Side-chain replacements in a minibinder for protein polybromo-1

The binder covers a surface of protein polybromo-1 built from helices and loops, where a patch of aliphatic and aromatic side chains lies beside an arginine-rich loop. The starting design is a 63-residue minibinder that meets this surface with two helices. All structures and effects on binding described here are computed, and none has been tested by experiment.

Target sequence: MHHHHHHSSGVDLGTENLYFQSMSGISPKKSKYMTPMQQKLNEVYEAVKNYTDKRGRRLSAIFLRLPSRSELPDYYLTIKKPMDMEKIRSHMMANKYQDIDSMVEDFVMMFNNACTYNEPESLIYKDALVLHKVLLETRRDLEGD

Starting binder sequence: PPPRPFQFLFKMYLAIFRRLLRLQARRENNDDDDDGEEIDEEIRELREQLRDMREMMREYMAQ

In silico complex, binder last:
């Protein structure tokens, strides 16, 4: 690269194969080529993230990212294995999920944490139950393929 | 015993709001054009998250 003409403005959108998403001088866009397993993982993740109730609220908002230990110390004393959707997403993007069930286990951990920390009458508890159902329905719809 | 559900939700909201403020300050001081687009996208996402959390608080208060 040390002897480079003016860089062409071409952005490599959706390259075939699992070409590196990083540094080749081409920024990946919103969509990328994925293996069939990666596509299923992404579909499950997006189904939970994008679910809206009949009033139009995305239920996932509270689950996207936990505040730090310094911001919520009592939570971390109560919850032994914290989980949020940012951690799940990072694990997915790093290709660390070997199958759909592994991702489902992390989501279930997250929803169980919510139901452990919050009382059954709370909106957070109820939202966790709804999203858990969305998760399982999405997995079921993808199975048998 | 765990905190009351509204207090927990409000603490979560404030934590995300503080994150937005820090990111906006970082954006104002950013000299690197390449980083600015990424910061702007995160700001937009945090604003959407905060909007959804405000709606959640409204639903909680309506019960």
């Amino acid at each position: 690269m040390h002897h480079h003409h003016h860089h062409s403005s071409g952005v490599d959108l959706g390259t075939e194969n699992l070409y590196f998403q990083s540094m080749s001088g081409i920024s990946p866009k919103k969509s990328k080529y994925m293996t069939p397993m990666q596509q299923k993982l992404n579909e499950v993740y997006e189904a939970v993230k994008n679910y809206t109730d009949k009033r139009g609220r995305r239920l996932s908002a509270i689950f996207l990212r936990l505040p730090s230990r310094s911001e919520l110390p009592d939570y971390y004393l109560t919850i032994k294995k914290p989980m949020d959707m940012e951690k799940i997403r990072s694990h997915m993007m790093a290709n660390k999920y070997q199958d759909i069930d592994s991702m489902v286990e992390d989501f279930v951990m997250m929803f169980n944490n919510a139901c452990t920390y919050n009382e059954p009458e709370s909106l957070i508890y109820k939202d966790a139950l709804v999203l858990h159902k969305v998760l399982l329905e999405t997995r079921r719809d993808l199975e048998g393929d | 015993p765990p905190p009351r559900p509204f207090q927990f939700l409000f603490k979560m909201y404030l934590a995300i709001f503080r994150r937005l403020l820090r990111l906006q300050a970082r954006r104002e001081n950013n000299d690197d054009d390449d980083d600015g687009e990424e910061i702007d996208e995160e700001i937009r996402e945090l604003r959407e998250q905060l909007r959804d959390m405000r709606e959640m608080m409204r639903e909680y208060m309506a019960q």

Every replacement is in the binder. Each mutant is made from, and compared with, the best design so far, which at first is the starting design.

1. F8R, in helix 1, is predicted to impair binding. The phenylalanine lies among target residues L72, Y75, Y117, N118 and I124, whereas the arginine mutant cannot be placed reliably on the target. This largely hydrophobic pocket probably suits an aromatic ring better than a charged group that needs water or a polar partner. F8 stays.

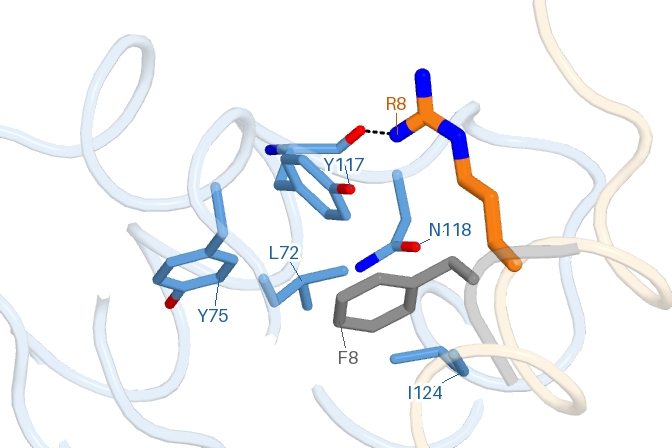
F8R is shown with target L72, Y75, Y117, N118 and I124, with the old side chain in gray, the new one in orange and target residues in blue. Dashes in these pictures mark polar contacts in a single prediction; only those that persist from model to model count as bonds in the text.

2. With P3G in the N-terminal loop and M56F in helix 2, predicted affinity falls. P3 rests against target Y117, and M56 against target R57, L123 and I124. The mutant's position on the target is uncertain. Glycine gives up the proline ring, and a rigid phenylalanine may fit less easily than a flexible methionine, but the two effects cannot be separated. Neither replacement is kept.

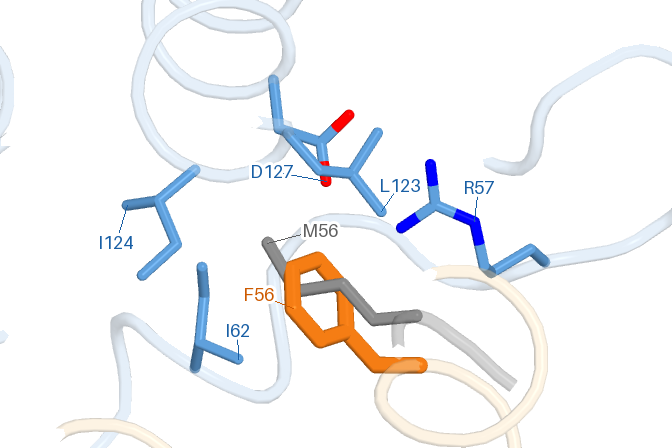
M56F is shown with target R57, I62, L123, I124 and D127.

3. The combination of F8L in helix 1 and D52S in helix 2 is disfavored by the calculation, and no dependable binding mode emerges. Leucine is hydrophobic but would fill less of the pocket that F8 occupies. Serine lacks the charge for the salt bridge that D52, which also touches target A61, makes with target R58. Either loss could be responsible, and both replacements are dropped.

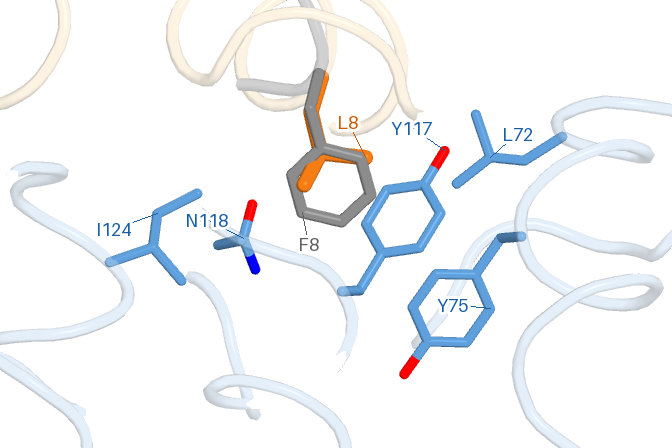
F8L is shown with target L72, Y75, Y117, N118 and I124.

4. The helix 2 mutant M53Q is predicted to bind more weakly. M53 only grazes target A61 and I62, yet with glutamine the model no longer settles on a clear arrangement. Such light contact explains little, although a polar amide may be unwelcome beside these nonpolar residues. Methionine is retained.

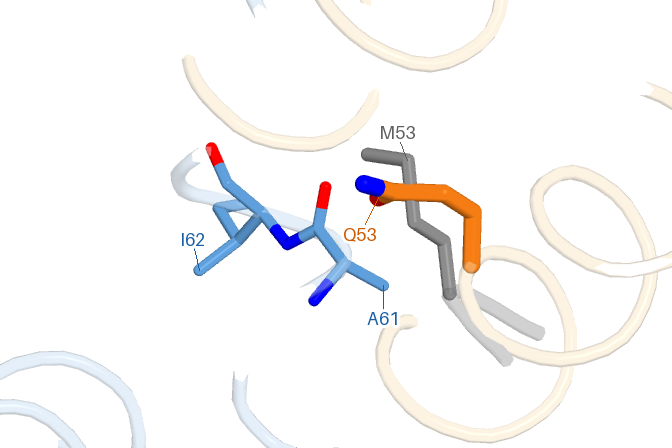
M53Q is shown with target A61 and I62.

5. When K11I in helix 1 is combined with D34E in helix 2, the modelled interface improves. K11 lies against target L72, while I11 makes light contact with target P67, E71 and L72. Position 34 has no lasting contact in either form. The binder also shifts: F8 gains target I62 and loses Y75, M53 settles against target A61, and R19 forms a salt bridge with target E86. A nonpolar side chain plausibly suits the proline and leucine near position 11, but neither replacement is tested alone. This double mutant becomes the best design so far.

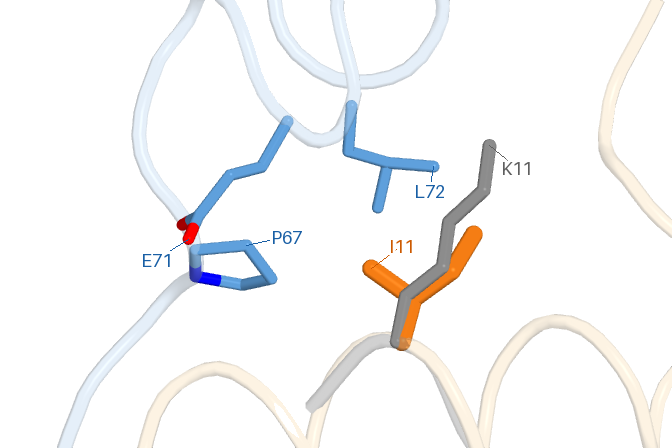
K11I is shown with target P67, E71 and L72, with the old binder superimposed on the new pose.

6. D35E, in helix 2, leaves predicted binding essentially unchanged. Neither the aspartate nor the glutamate engages the target consistently, so lengthening the side chain while keeping its charge has little to act on. It is not adopted.

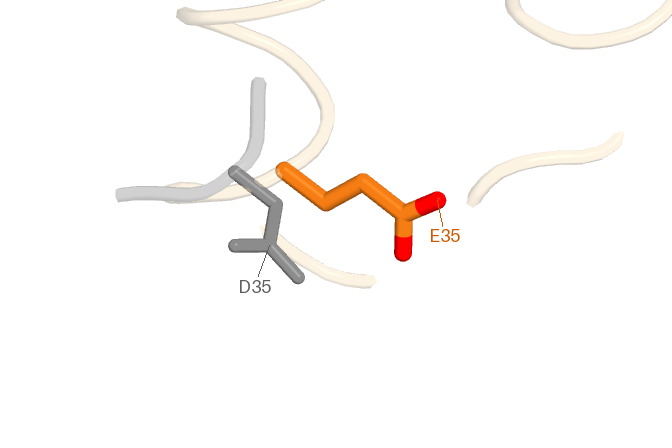
D35E is shown with no target residue close enough to be drawn.

7. For E45D, in helix 2, the modelled interface deteriorates. E45 forms a salt bridge with target K49, and D45 has no regular partner on the target. Aspartate carries the same charge but is one methylene shorter, which probably puts the lysine out of reach. A contact gained between binder P5 and target S122 does not compensate, and E45 remains.

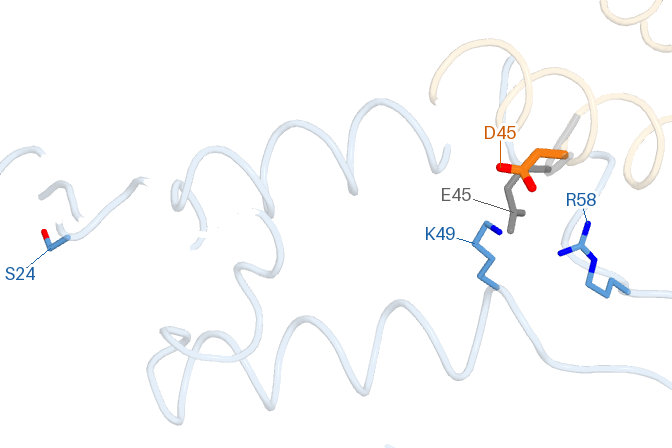
E45D is shown with target S24, K49 and R58.

8. D52A and E59V, both in helix 2, are together predicted to impair binding. D52 pairs with target R58 and touches A61. E59 pairs with target R55 and R57 and touches L123, though it also lies near the like charge of target D53. Without these carboxylates, the binder has no well-defined placement. Lost charge pairing with the arginine-rich loop is a likely cause, but the share of each position is unknown. Both acids are kept.

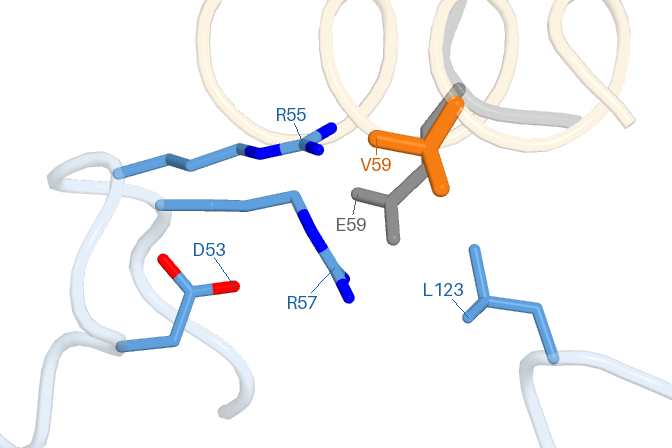
E59V is shown with target D53, R55, R57 and L123.

9. Pairing P1G, at the N-terminus, with E45D in helix 2 lowers predicted affinity. Position 1 makes no persistent contact as either proline or glycine. As in mutant 7, D45 loses the salt bridge to target K49, and binder P5 gains target S122. E45D is disfavored on its own, so it is enough to account for the result. The pair is discarded.

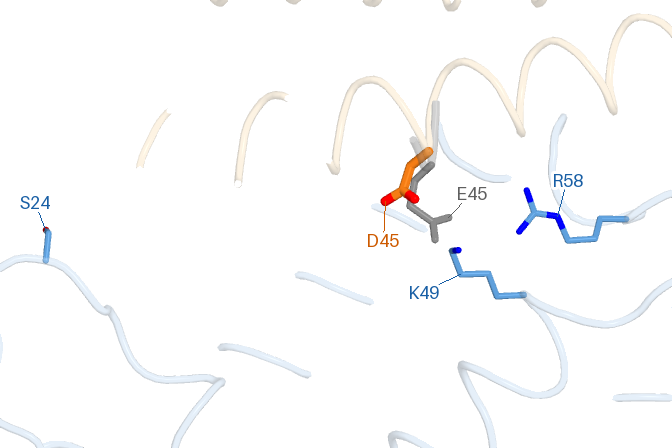
E45D is shown with target S24, K49 and R58.

10. The helix 1 mutant L9R is predicted to bind much more weakly. In the best design so far, L9 lies against target I124. With arginine there, the complex cannot be modelled with any certainty. A long, charged side chain is probably hard to accommodate on this hydrophobic part of the surface, and leucine stays.

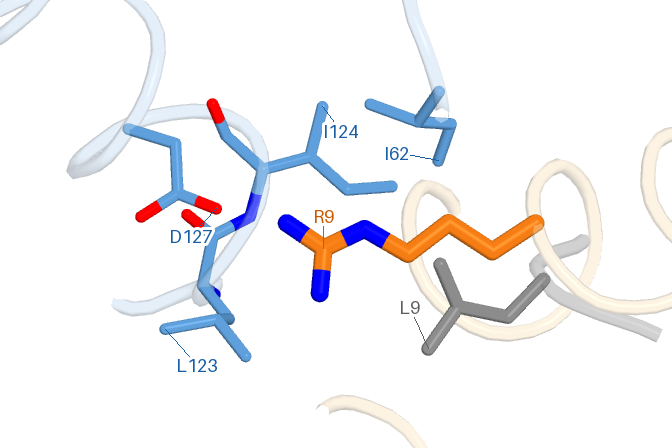
L9R is shown with target I62, L123, I124 and D127, with the mutant superimposed on the earlier design's pose.

11. With R19S, in helix 1, predicted affinity falls sharply. R19 touches target R65, despite their like charges, and forms a salt bridge with target E86. The serine mutant has no reliable docked position. Removing the possible repulsion appears to be worth less than the reach and charge of arginine, so R19 is retained.

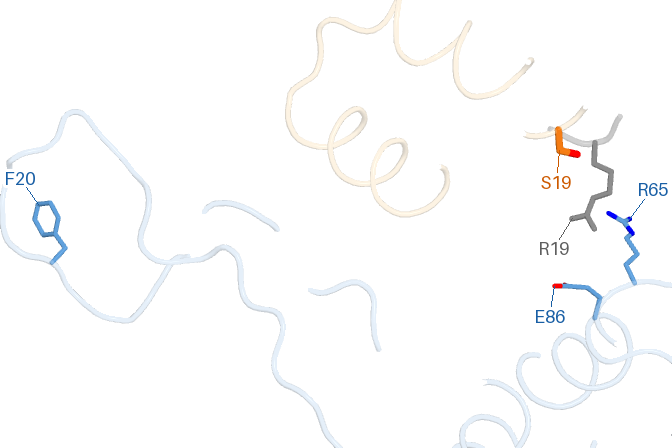
R19S is shown with target F20, R65 and E86.

12. R19T, at the same position, is disfavored by the calculation, though less heavily than serine. The binding mode is again unresolved. Threonine is also short and neutral, and would be expected to lose both the pairing with target E86 and the contact along R65. Arginine remains in place.

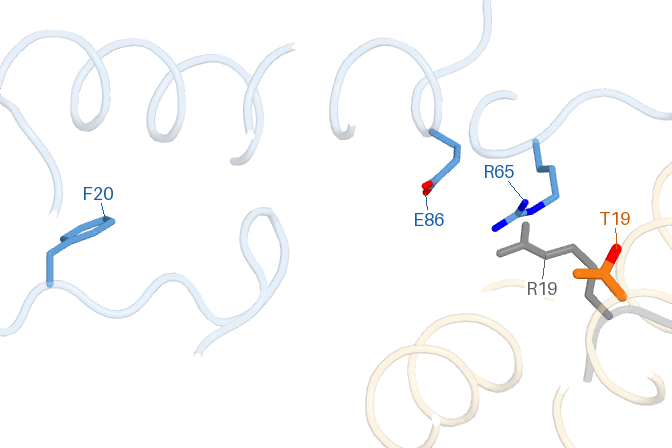
R19T is shown with target F20, R65 and E86.

13. Predicted affinity holds about level with D31E, in the loop between the helices. Neither acid has a stable contact with the target. Binder P5 picks up target S122, as it does in the E45D mutants, without evident benefit. The best design so far is unchanged.

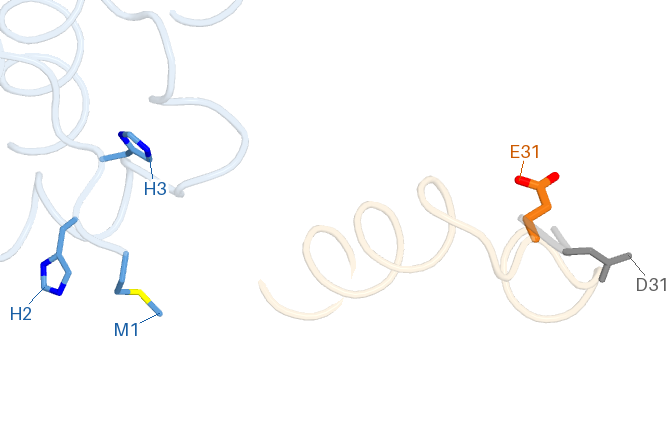
D31E is shown with target M1, H2 and H3.

14. P5S, near the start of helix 1, is predicted to improve binding greatly. In the best design so far, P5 has no sustained contact. S5 lies against target N118 and hydrogen-bonds to target E119, including through the backbone. Neighboring binder R4 now touches target Y117, hydrogen-bonds to T78 and makes a backbone hydrogen bond with E119. Serine supplies a hydroxyl and a backbone NH, both absent in proline, which probably lets this end of the helix engage the target loop. Binder F8 and M56 lose target I124, and M53 loses target A61, but these losses appear to be outweighed. S5 is carried forward.

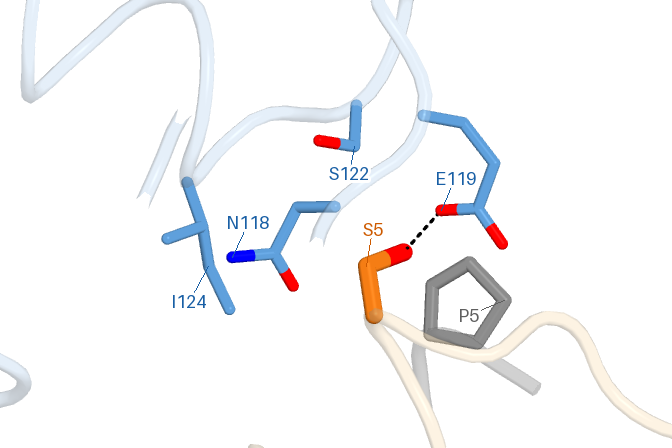
P5S is shown with target N118, E119, S122 and I124.

15. On introducing R4F in helix 1 and Y60H in helix 2, the modelled interface deteriorates. F4 touches target N118 and S122 in place of the arginine's contacts with T78, Y117 and E119, and binder S5 loses its hold on target N118 and E119. Y60 brushes target S122 and L123, and H60 only L123. Binder R19, M53 and M56 gain contacts with target R65, A61 and I124, respectively. The lost hydrogen bonds point toward R4F, although Y60H may contribute. Neither is kept.

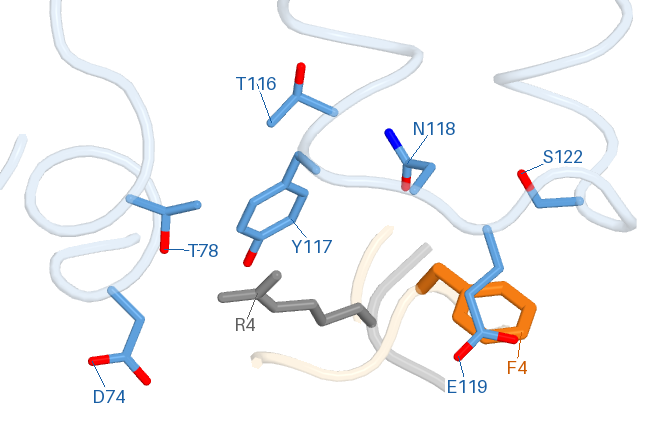
R4F is shown with target D74, T78, T116, Y117, N118, E119 and S122.

16. E55M, in helix 2, makes no appreciable difference to predicted binding. The glutamate forms a salt bridge with target R55 and touches R57. Methionine lies against both arginines, and binder D52 gains contact with target A61. The added packing may offset the lost charge pair, suggesting that this salt bridge is dispensable. The design keeps E55.

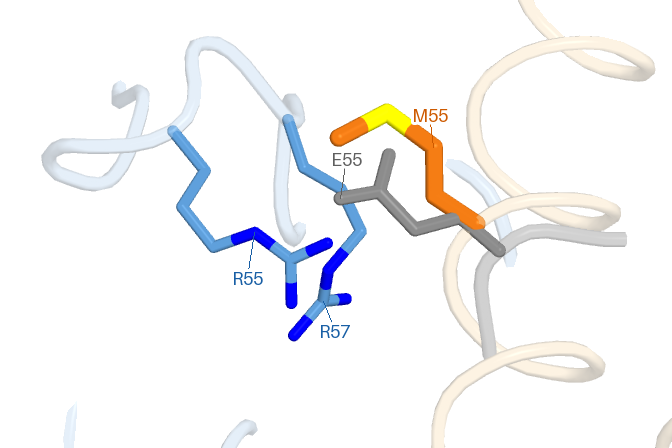
E55M is shown with target R55 and R57.

17. With M12T, in helix 1, predicted affinity rises. M12 spreads across target I62, R65, L66 and P67. The smaller threonine keeps only I62 and P67, while binder F8 regains target I124. A compact side chain may leave room for helix 1 to seat its phenylalanine better, even though position 12 itself touches less. This mutant becomes the best design so far.

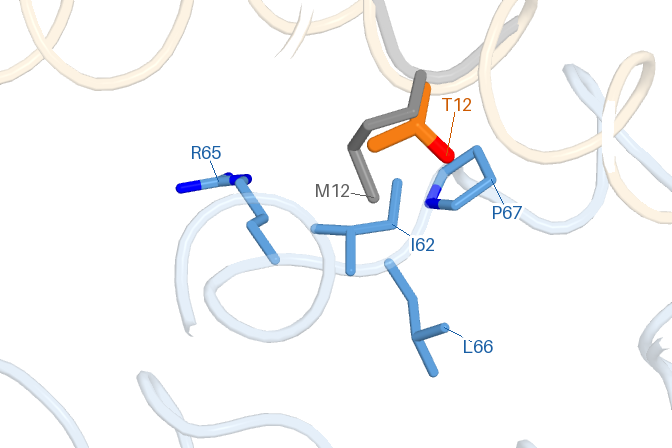
M12T is shown with target I62, R65, L66 and P67.

18. Q49K and E59D, both in helix 2, give a mutant that is predicted to bind far more weakly. Q49 hydrogen-bonds to the backbone of target A61 and touches A61 and L64, whereas K49 keeps only L64. D59 preserves the salt bridge to target R55 but loses the glutamate's contact with L123. Binder T12 also loses target P67, and D52 its hydrogen bond to the backbone of target R58. The damage appears to extend across both helices, and the pair is not adopted.

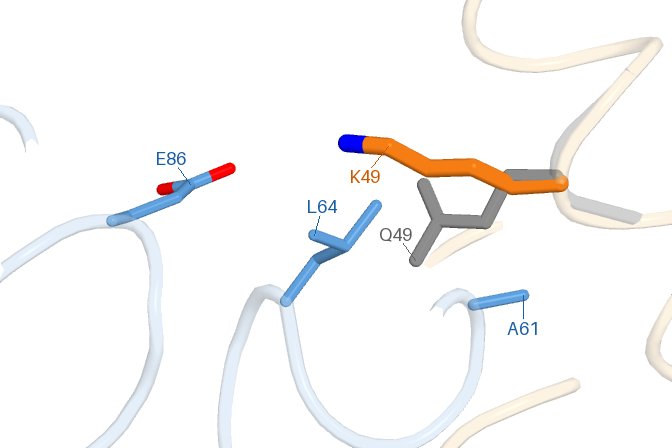
Q49K is shown with target A61, L64 and E86, with the old binder superimposed on the new pose.

19. Q49K alone is predicted to impair binding, though less than in combination with E59D. The lysine touches target A61 and L64 but lacks the hydrogen bond to the A61 backbone. Binder T12 again loses target P67, while M53 gains target I62. The neutral amide probably suits this spot better than a positive charge near the target's arginines. The milder outcome also implies that E59D adds to the loss in mutant 18. Q49 stays.

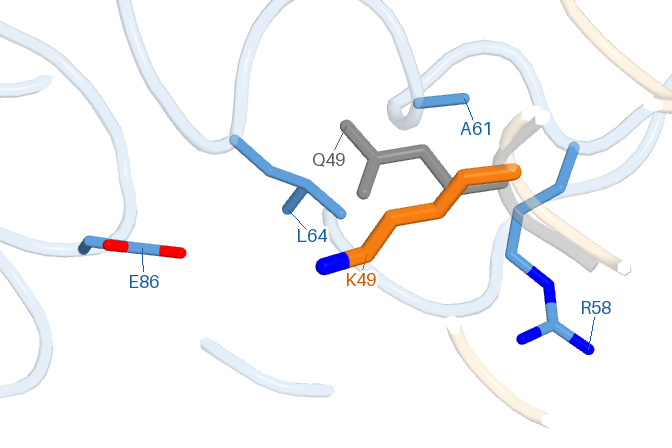
Q49K is shown with target R58, A61, L64 and E86.

The best design overall is mutant 17, which carries P5S, K11I, M12T and D34E. It is predicted to bind much more tightly than the starting design, and its interface is modelled with confidence.

Final binder sequence: PPPRSFQFLFITYLAIFRRLLRLQARRENNDDDEDGEEIDEEIRELREQLRDMREMMREYMAQ

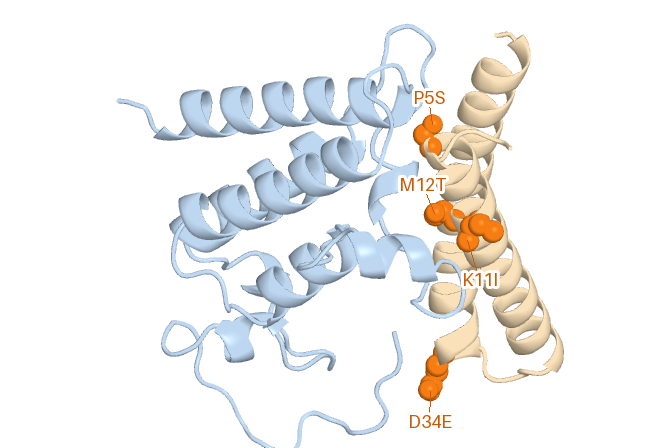
The final complex is shown with the target in pale blue, the binder in pale orange and the side chains that differ from the start as orange spheres.

On helix 1, the predictions favor an aromatic anchor with compact neighbors. In the final model, binder F8 sits among target I62, L66, P67, L72, Y75, Y117 and I124. Leucine is preferred to arginine at position 9, and threonine to methionine at position 12. Isoleucine at position 11 fits against target P67, E71 and L72, although it is tested only together with D34E. The largest predicted gain comes from serine in place of proline at position 5, which allows S5 and R4 to hydrogen-bond with target E119. R4 also reaches target D74 and T78, and binder R18 pairs with target E71. Arginine is favored over short polar residues at position 19, even though its salt bridge to target E86 is absent from the final model.

On helix 2, the predictions favor acids facing the target's basic residues, with binder E48 and D52 at target R58 and binder E59 at target R55. Glutamate is preferred to aspartate at positions 45 and 59, probably for its reach. Glutamine at position 49 supplies a hydrogen bond to the target backbone, and the methionines at 53 and 56 are best retained, though the evidence for D52 and M56 comes only from double mutants. Position 55 tolerates methionine, and exchanging aspartate for glutamate at 31 or 35 changes little. The calculations argue against positive charge at positions 8, 9 and 49, and against shortening the side chains at 19, 45 and 59.